A phenylalanine near the N terminus of the target, a galectin from birds (Neognathae), lay against three aromatic side chains of the starting nanobody, on a site built mostly from β-strands. All structures here were predicted, and every verdict on binding was computed from them rather than measured.

Target: MALRFEALYPEGICPGWSIVVKGETSSSSSMFEINLLCDPGDQIALHFNPRFSSSRIICNSFLDSQWGKEEVNTTFPFEAKEPFQVEIYSDQDYFHIFINENKVLQYKHRQKNLSSITKLQILNDIDISSVEITKRGLY

Starting nanobody: QLQLVESGGGLVQAGGSLRLSCTASGSIYDGGWFRQGPGKEREFVAVISRDGSSTYYVDSVKGRFTISRDNAKNTLYLQMNSLKSEDTAVYYCAAGSPSGDKLRYYWGKGTRVTVSS

A model of the two together, with the target as the first chain:
């Protein structure tokens, strides 16, 4: 597990924020993670884990010292060695995830204290070209 | 566009110390240090929050490296003590640049650190 990027935003990055990550991966056996973490205790509100070997996106949360039930998405619009964009937009009810500007999945909040979500981590097999965080507001 | 300029790299013997600086052309929100060793991908080293109250380090540097900032100078620092040969890398700073409702992250061009035995 290799931490590639970390951003600290103590004022909170949920709800009403959009996180855009641009990058690429080097092989068809790659996997990477985008994690949104809570204060305190390094709980994970959203674990977003594309796995190229199985062409599946795994989403989960790590709360109260345990992983929840995995949510598996089989729409996999990534290609190894091709640049991609992932956008994670949060509203009061869901994380909405767009890959290359197309909505791919949504993930209902399991962490209910949304203001506690203050850290972005990006891990493993991703070469990051940009990270941008935008206050969009709620619709 | 935010410009970040690193300085303070050089050749140092194992066990030695270096202090890296990263001067930004404008205000920075959070900031961090990253490194790319020979034949490796760039990896995280340390990050510091806007007011300096929160820091985080990769395990391999905990207790040896200290990140800090001087917001009046728009500058990030990395104090590197007890250097090891595996710390040899190009060190990059990165920082979030606030503009209106956006926080965009920029990278510096890097400064080389070589740790000799």
């Amino acid at each position: 597990m290799a931490l590639r990027f970390e951003a600290l935003y103590p004022e909170g990055i949920c709800p009403g924020w959009s996180i855009v990550v641009k990058g690429e991966t080097s092989s068809s056996s790659s996997m990477f993670e985008i994690n949104l973490l809570c204060d305190p205790g390094d709980q994970i509100a959203l674990h977003f884990n594309p796995r190229f070997s199985s062409s599946r996106i795994i989403c989960n949360s790590f709360l109260d010292s345990q992983w929840g039930k995995e949510e598996v998405n089989t729409t996999f619009p990534f290609e190894a060695k091709e640049p991609f964009q992932v956008e994670i937009y949060s509203d009061q009810d869901y994380f909405h995830i767009f890959i290359n500007e197309n909505k791919v999945l949504q993930y209902k909040h399991r962490q209910k204290n949304l203001s506690s979500i203050t850290k972005l981590q990006i891990l493993n097999d991703i070469d990051i070209s940009s990270v941008e965080i935008t206050k969009r507001g709620l619709y | 566009q935010l410009q970040l300029v690193e300085s303070g790299g050089g050749l140092v013997q194992a066990g030695g110390s270096l202090r890296l600086s990263c001067t930004a052309s404008g205000s920075i929100y959070d900031g961090g240090w990253f490194r790319q060793g020979p034949g490796k991908e760039r990896e995280f080293v340390a990050v510091i929050s806007r007011d300096g109250s929160s820091t985080y380090y990769v395990d391999s540097v905990k207790g040896r490296f200290t990140i800090s900032r001087d917001n009046a100078k728009n500058t990030l620092y990395l104090q590197m003590n007890s250097l090891k040969s595996e710390d040899t890398a190009v060190y990059y700073c990165a920082a979030g640049s606030p503009s209106g409702d956006k926080l965009r992250y920029y990278w510096g061009k890097g400064t080389r650190v070589t740790v000799s035995s």

Numbering runs sequentially along each chain, without an antibody scheme. That phenylalanine, target Phe5, met binder Phe34, Tyr105 and Trp107. Binder Asp101, Leu103 and Tyr105 paired their backbones with target Lys135, Ile133 and Val131, much like an added strand, while binder Glu41 formed a salt bridge with target Arg4.

## Trial 1: Y29V

Binder Tyr29, which lay against target Tyr9 and hydrogen-bonded to Glu11, became valine. The modelled interaction got much weaker. Valine still touched Tyr9, so the lost hydrogen bond or the smaller surface was probably responsible.

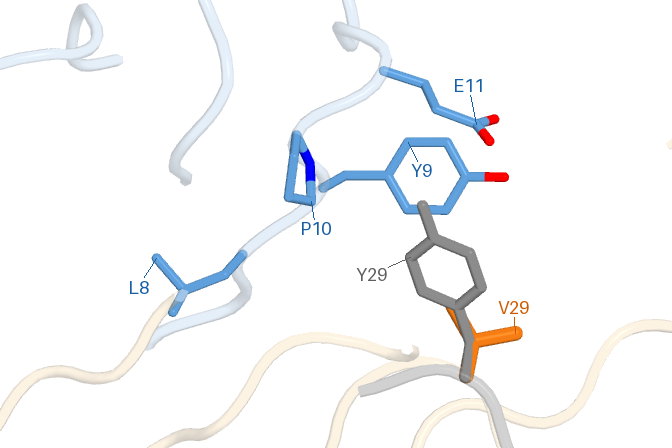
Y29V near target Tyr9 and Glu11, with the old side chain gray, the new one orange and target residues blue. Throughout, dashed lines are the polar contacts of just the one model drawn; the text goes by what most predictions agree on, which may be fewer bonds.

## Trial 2: S54Y

Tyrosine replaced binder Ser54, which only grazed target Leu8. This variant came out behind in the prediction. The ring reached target Leu8 and Lys119, but binder Ser49 lost its hold on Leu8, suggesting that the new packing disturbed the old.

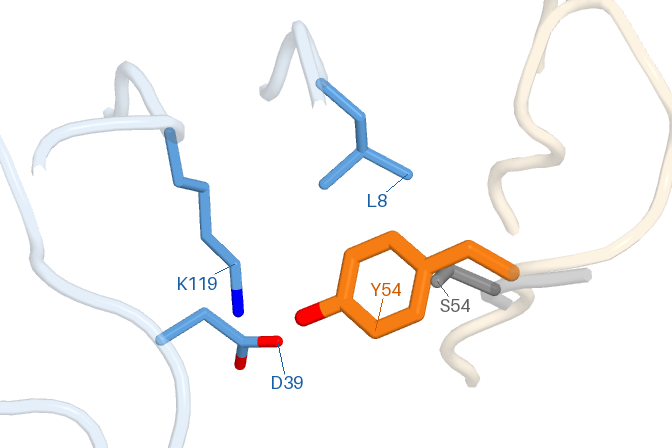
S54Y beside target Leu8, Asp39 and Lys119.

## Trial 3: D30A and K102T

Binder Asp30 touched target Ala7 and hydrogen-bonded to the Leu8 backbone, while binder Lys102 rested on target Thr134. Changing both left the predicted interaction far weaker. Thr102 gained a hydrogen bond to Thr134, whereas Ala30 hardly reached Leu8. Losing the aspartate's bond was a plausible cause, though the substitutions were not separated.

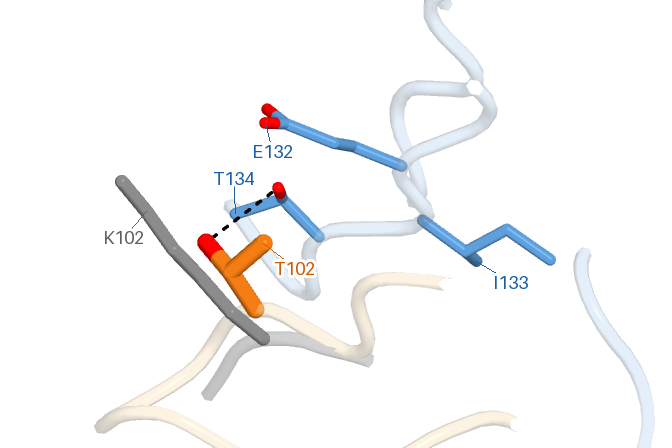
K102T with target Glu132, Ile133 and Thr134.

## Trial 4: K102V and Y105L

Valine replaced binder Lys102, beside target Thr134, and leucine replaced binder Tyr105, which covered target Phe5, Ala7 and Val131. The pair fell far behind in the prediction. No reliable binding pose emerged, so contacts could not assign the blame.

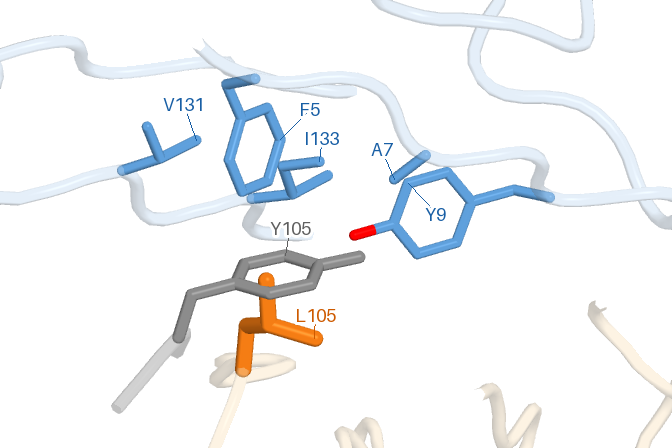
Y105L among target Phe5, Ala7, Tyr9 and Val131.

## Trial 5: Y105T

Here binder Tyr105 alone changed, trading its ring over target Phe5, Ala7 and Val131 for threonine. Predicted binding dropped sharply, and the nanobody could not be placed with confidence. Threonine suits strands, but was presumably too short to cover this hydrophobic patch.

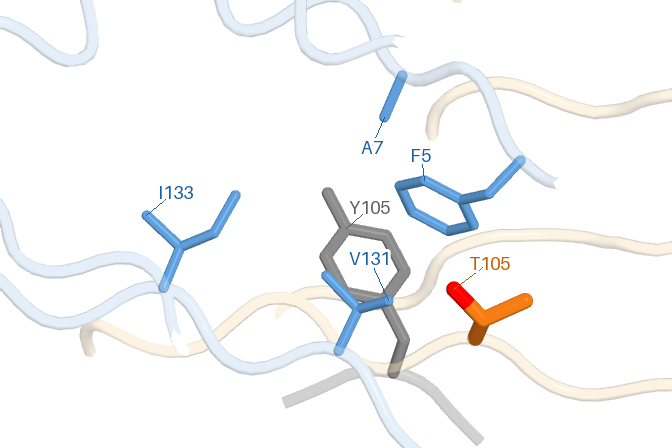
Y105T with target Phe5, Ala7, Val131 and Ile133.

## Trial 6: L103M

Binder Leu103, touching target Tyr9 and backbone-paired with Ile133, became methionine. The modelled interaction weakened. Methionine kept both contacts and added packing against Ile133, so the contacts did not explain the decline.

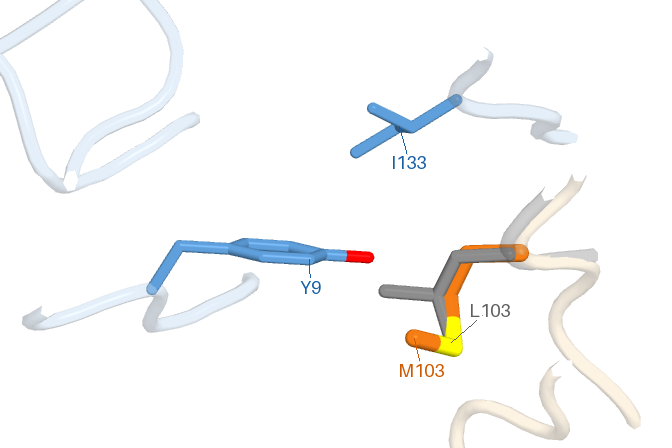
L103M beside target Tyr9 and Ile133.

## Trial 7: R104F

Phenylalanine took the place of binder Arg104, which lay along target Glu132. The prediction put this design far behind, with its pose uncertain. An uncharged ring was likely a poor substitute for a positive side chain next to a carboxylate.

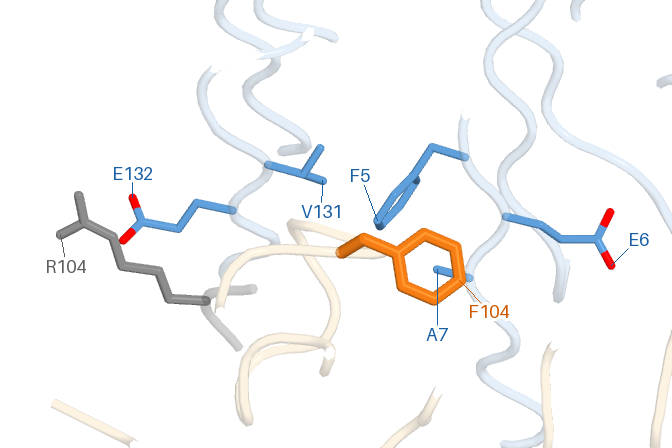
R104F, laid onto the earlier design's pose, near target Phe5, Val131 and Glu132.

## Trial 8: Y105M

Methionine was tried at binder Tyr105, over target Phe5, Ala7 and Val131. The computed interaction was much weaker and offered no dependable pose. Taken with threonine, this suggested that neither strand preference nor hydrophobicity could stand in for tyrosine.

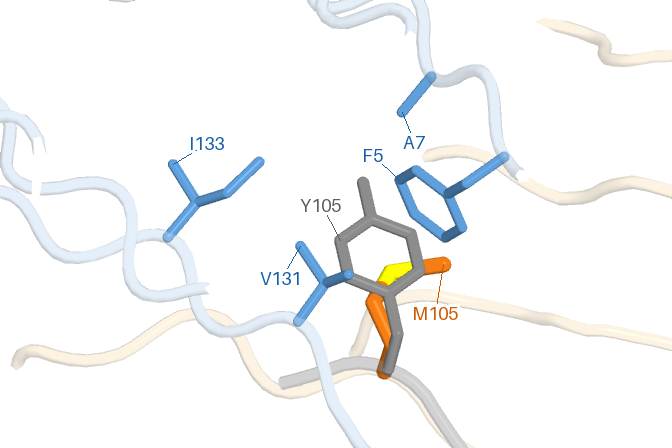
Y105M facing target Phe5, Ala7, Val131 and Ile133.

## Trial 9: S54R

Binder Ser54, in glancing contact with target Leu8, became arginine. The modelled interaction got stronger, and this variant replaced the starting design as the current lead. Arg54 lay against target Pro10 and formed a salt bridge with Asp39; binder Lys102 also gained one with target Glu132. Since tyrosine had fared worse here, charge and reach probably mattered more than bulk.

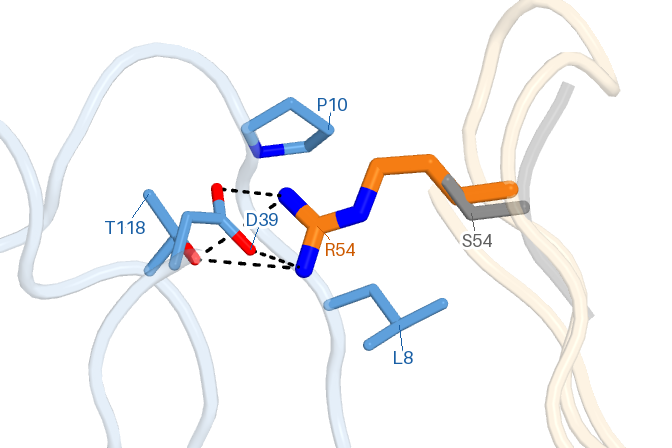
S54R among target Leu8, Pro10, Asp39 and Thr118.

## Trial 10: L103M

With Arg54 in place, methionine again replaced binder Leu103, the partner of target Tyr9 and Ile133. It came out behind the current lead in the prediction. Its contacts matched leucine's and offered no explanation, although a more flexible chain may be costlier to hold still.

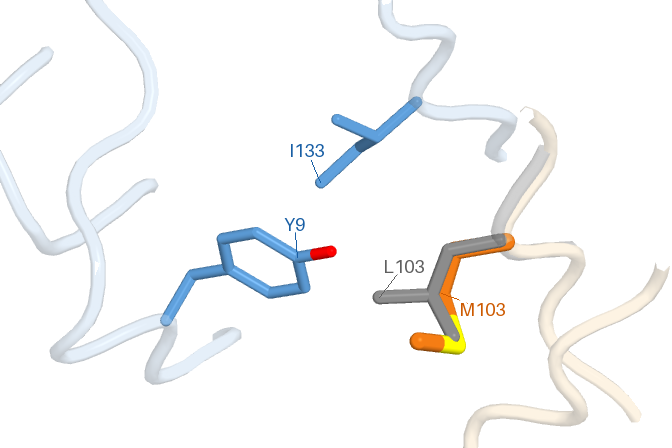
L103M with target Tyr9 and Ile133.

## Trial 11: R50G and S97R

Neither binder Arg50 nor Ser97 held a consistent target contact in the current lead, although Arg50 had originally paired with target Glu11. Substituting both weakened the modelled interaction. The new residues made no lasting contact either, so any cause, perhaps glycine loosening its loop, was presumably indirect.

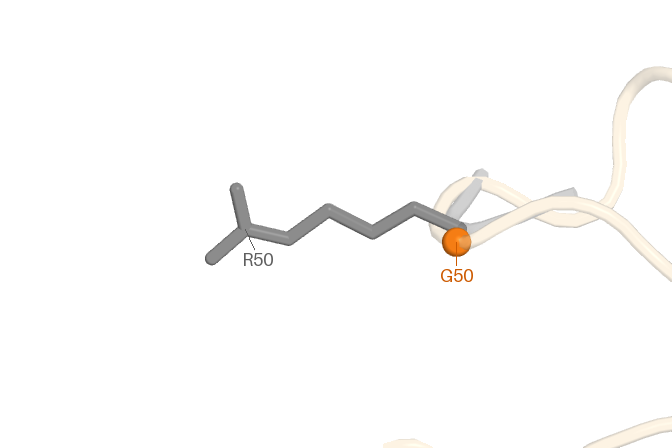
R50G, with no target residue near enough to be drawn.

## Trial 12: Y56F and Y105F

Two binder tyrosines lost their hydroxyls: Tyr56, against target Leu8, and Tyr105, against target Phe5, Ala7, Val131 and Ile133. Predicted binding became far weaker, with no trustworthy pose. At least one hydroxyl seemed to matter, but the pair could not show which.

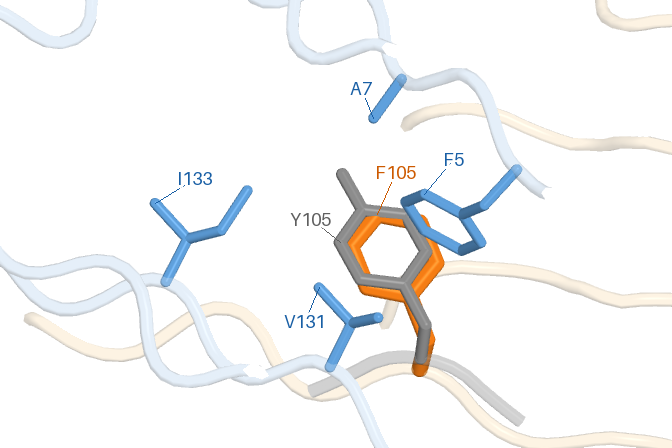
Y105F over target Phe5, Ala7, Val131 and Ile133.

## Trial 13: K102F

Binder Lys102, now touching target Thr134 and salt-bridged to Glu132, became phenylalanine. The design landed far behind in the prediction. Only the Thr134 contact survived, and the ring probably suited this polar stretch poorly.

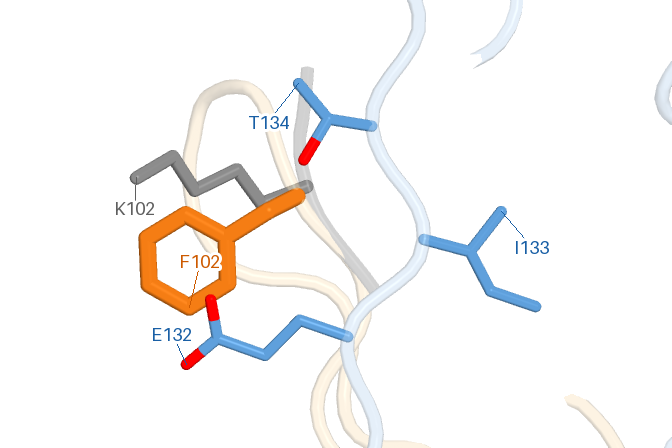
K102F beside target Glu132, Ile133 and Thr134.

## Trial 14: I48F and D101K

Binder Ile48 just brushed target Leu8, and binder Asp101 was backbone-bonded to target Lys135. With both replaced, the modelled interaction was much weaker and the pose unresolved. Lys101 may have repelled Lys135, or Phe48 may have strained the nanobody's fold.

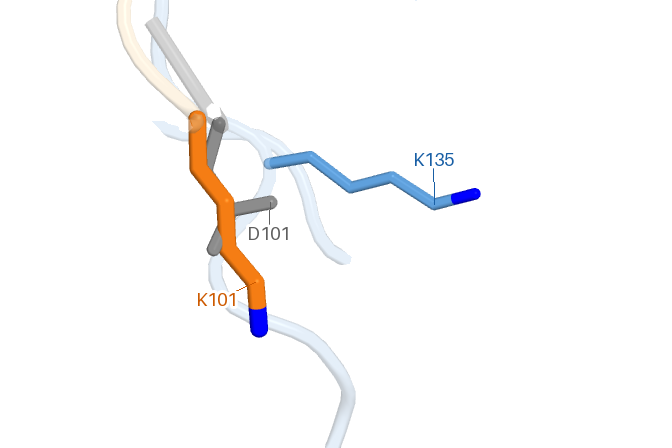
D101K next to target Lys135.

## Trial 15: P98W and K102T

Tryptophan replaced binder Pro98, which had no regular target partner, and threonine replaced binder Lys102, which engaged target Glu132 and Thr134. Together they came out ahead in the prediction, and both joined Arg54 in the current lead. Trp98 reached target Tyr9 and Trp17, while binder Leu103 let go of Tyr9. Thr102 gave up the salt bridge but still touched Glu132 and hydrogen-bonded to Thr134. Either the aromatic packing or that bond could have helped. Threonine's presence here also pointed toward D30A as the likelier problem in trial 3.

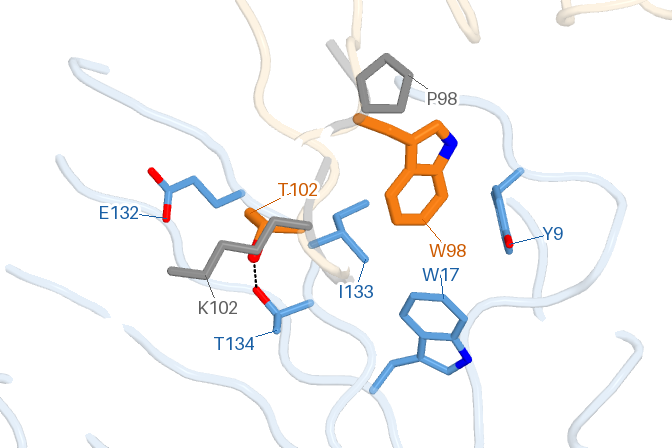
P98W and K102T with target Tyr9, Trp17, Glu132 and Thr134.

## Trial 16: Y56D

Binder Tyr56, resting on target Leu8, became aspartate. The modelled interaction strengthened, making this the current lead. Asp56 formed a salt bridge with target Lys119, which apparently outweighed sitting against the like-charged target Glu6. Because Tyr56 proved replaceable, Y105F became the stronger suspect in trial 12.

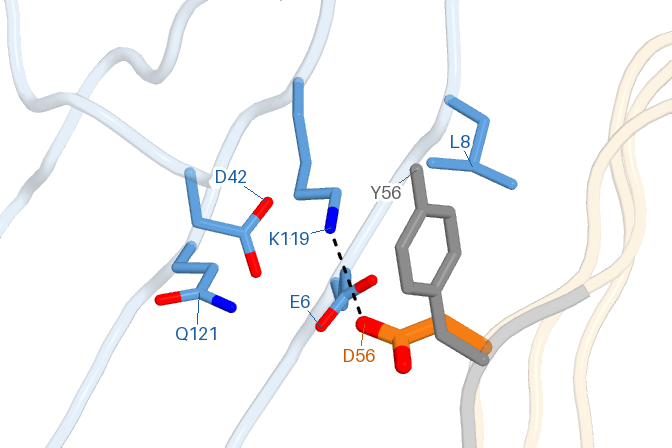
Y56D among target Glu6, Leu8, Lys119 and Gln121.

## Trial 17: L103F

Phenylalanine replaced binder Leu103, whose remaining contact was its backbone bond to target Ile133. The variant trailed the current lead in the prediction. Phe103 kept that bond and leaned on Ile133, but binder Tyr29 lost target Tyr9, and binder Phe34 and Arg42 lost target Arg4. The larger ring may have shifted the whole nanobody.

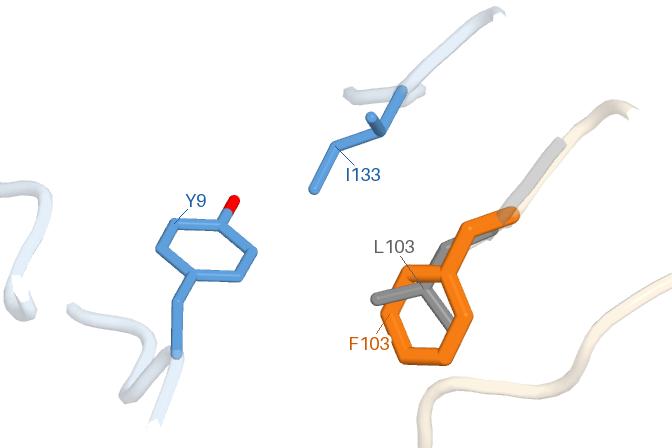
L103F near target Tyr9 and Ile133.

## The resulting design

The best design came from trial 16 and carried S54R, Y56D, P98W and K102T. It finished far ahead of the start in the prediction, with a confidently modelled interface.

Final nanobody: QLQLVESGGGLVQAGGSLRLSCTASGSIYDGGWFRQGPGKEREFVAVISRDGSRTDYVDSVKGRFTISRDNAKNTLYLQMNSLKSEDTAVYYCAAGSWSGDTLRYYWGKGTRVTVSS

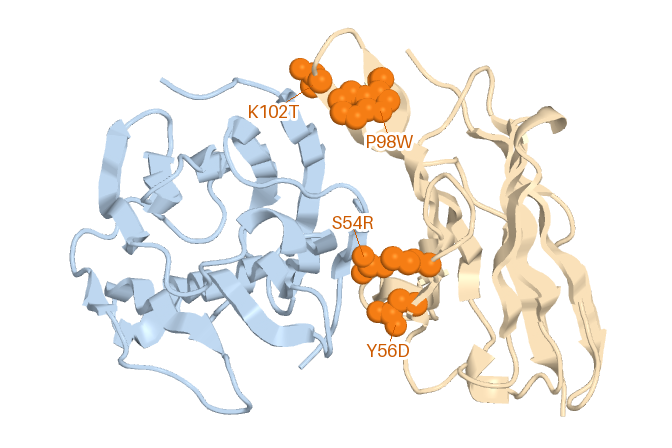
The final complex, with the target pale blue, the binder pale orange and side chains that differ from the start as orange spheres.

## What this target wants

The predictions favored a binder that paired its backbone at positions 101, 103 and 105 with the target strand from Val131 to Lys135, and surrounded target Phe5 with Phe34, Tyr105 and Trp107. Along that binder stretch they preferred leucine at 103, arginine at 104 facing target Glu132, and tyrosine at 105, which in the final model also hydrogen-bonded to target Tyr9. Binder Tyr29, Asp30, Glu41 and Phe44 held the target's N-terminal segment.

The predicted gains came from complementary charges, binder Arg54 for target Asp39 and binder Asp56 for target Lys119, and from tryptophan at 98 combined with threonine at 102. The predictions argued against replacing binder Tyr105, shrinking Tyr29, or putting aromatic rings at 54, 102, 103 or 104, even where a ring added local contact.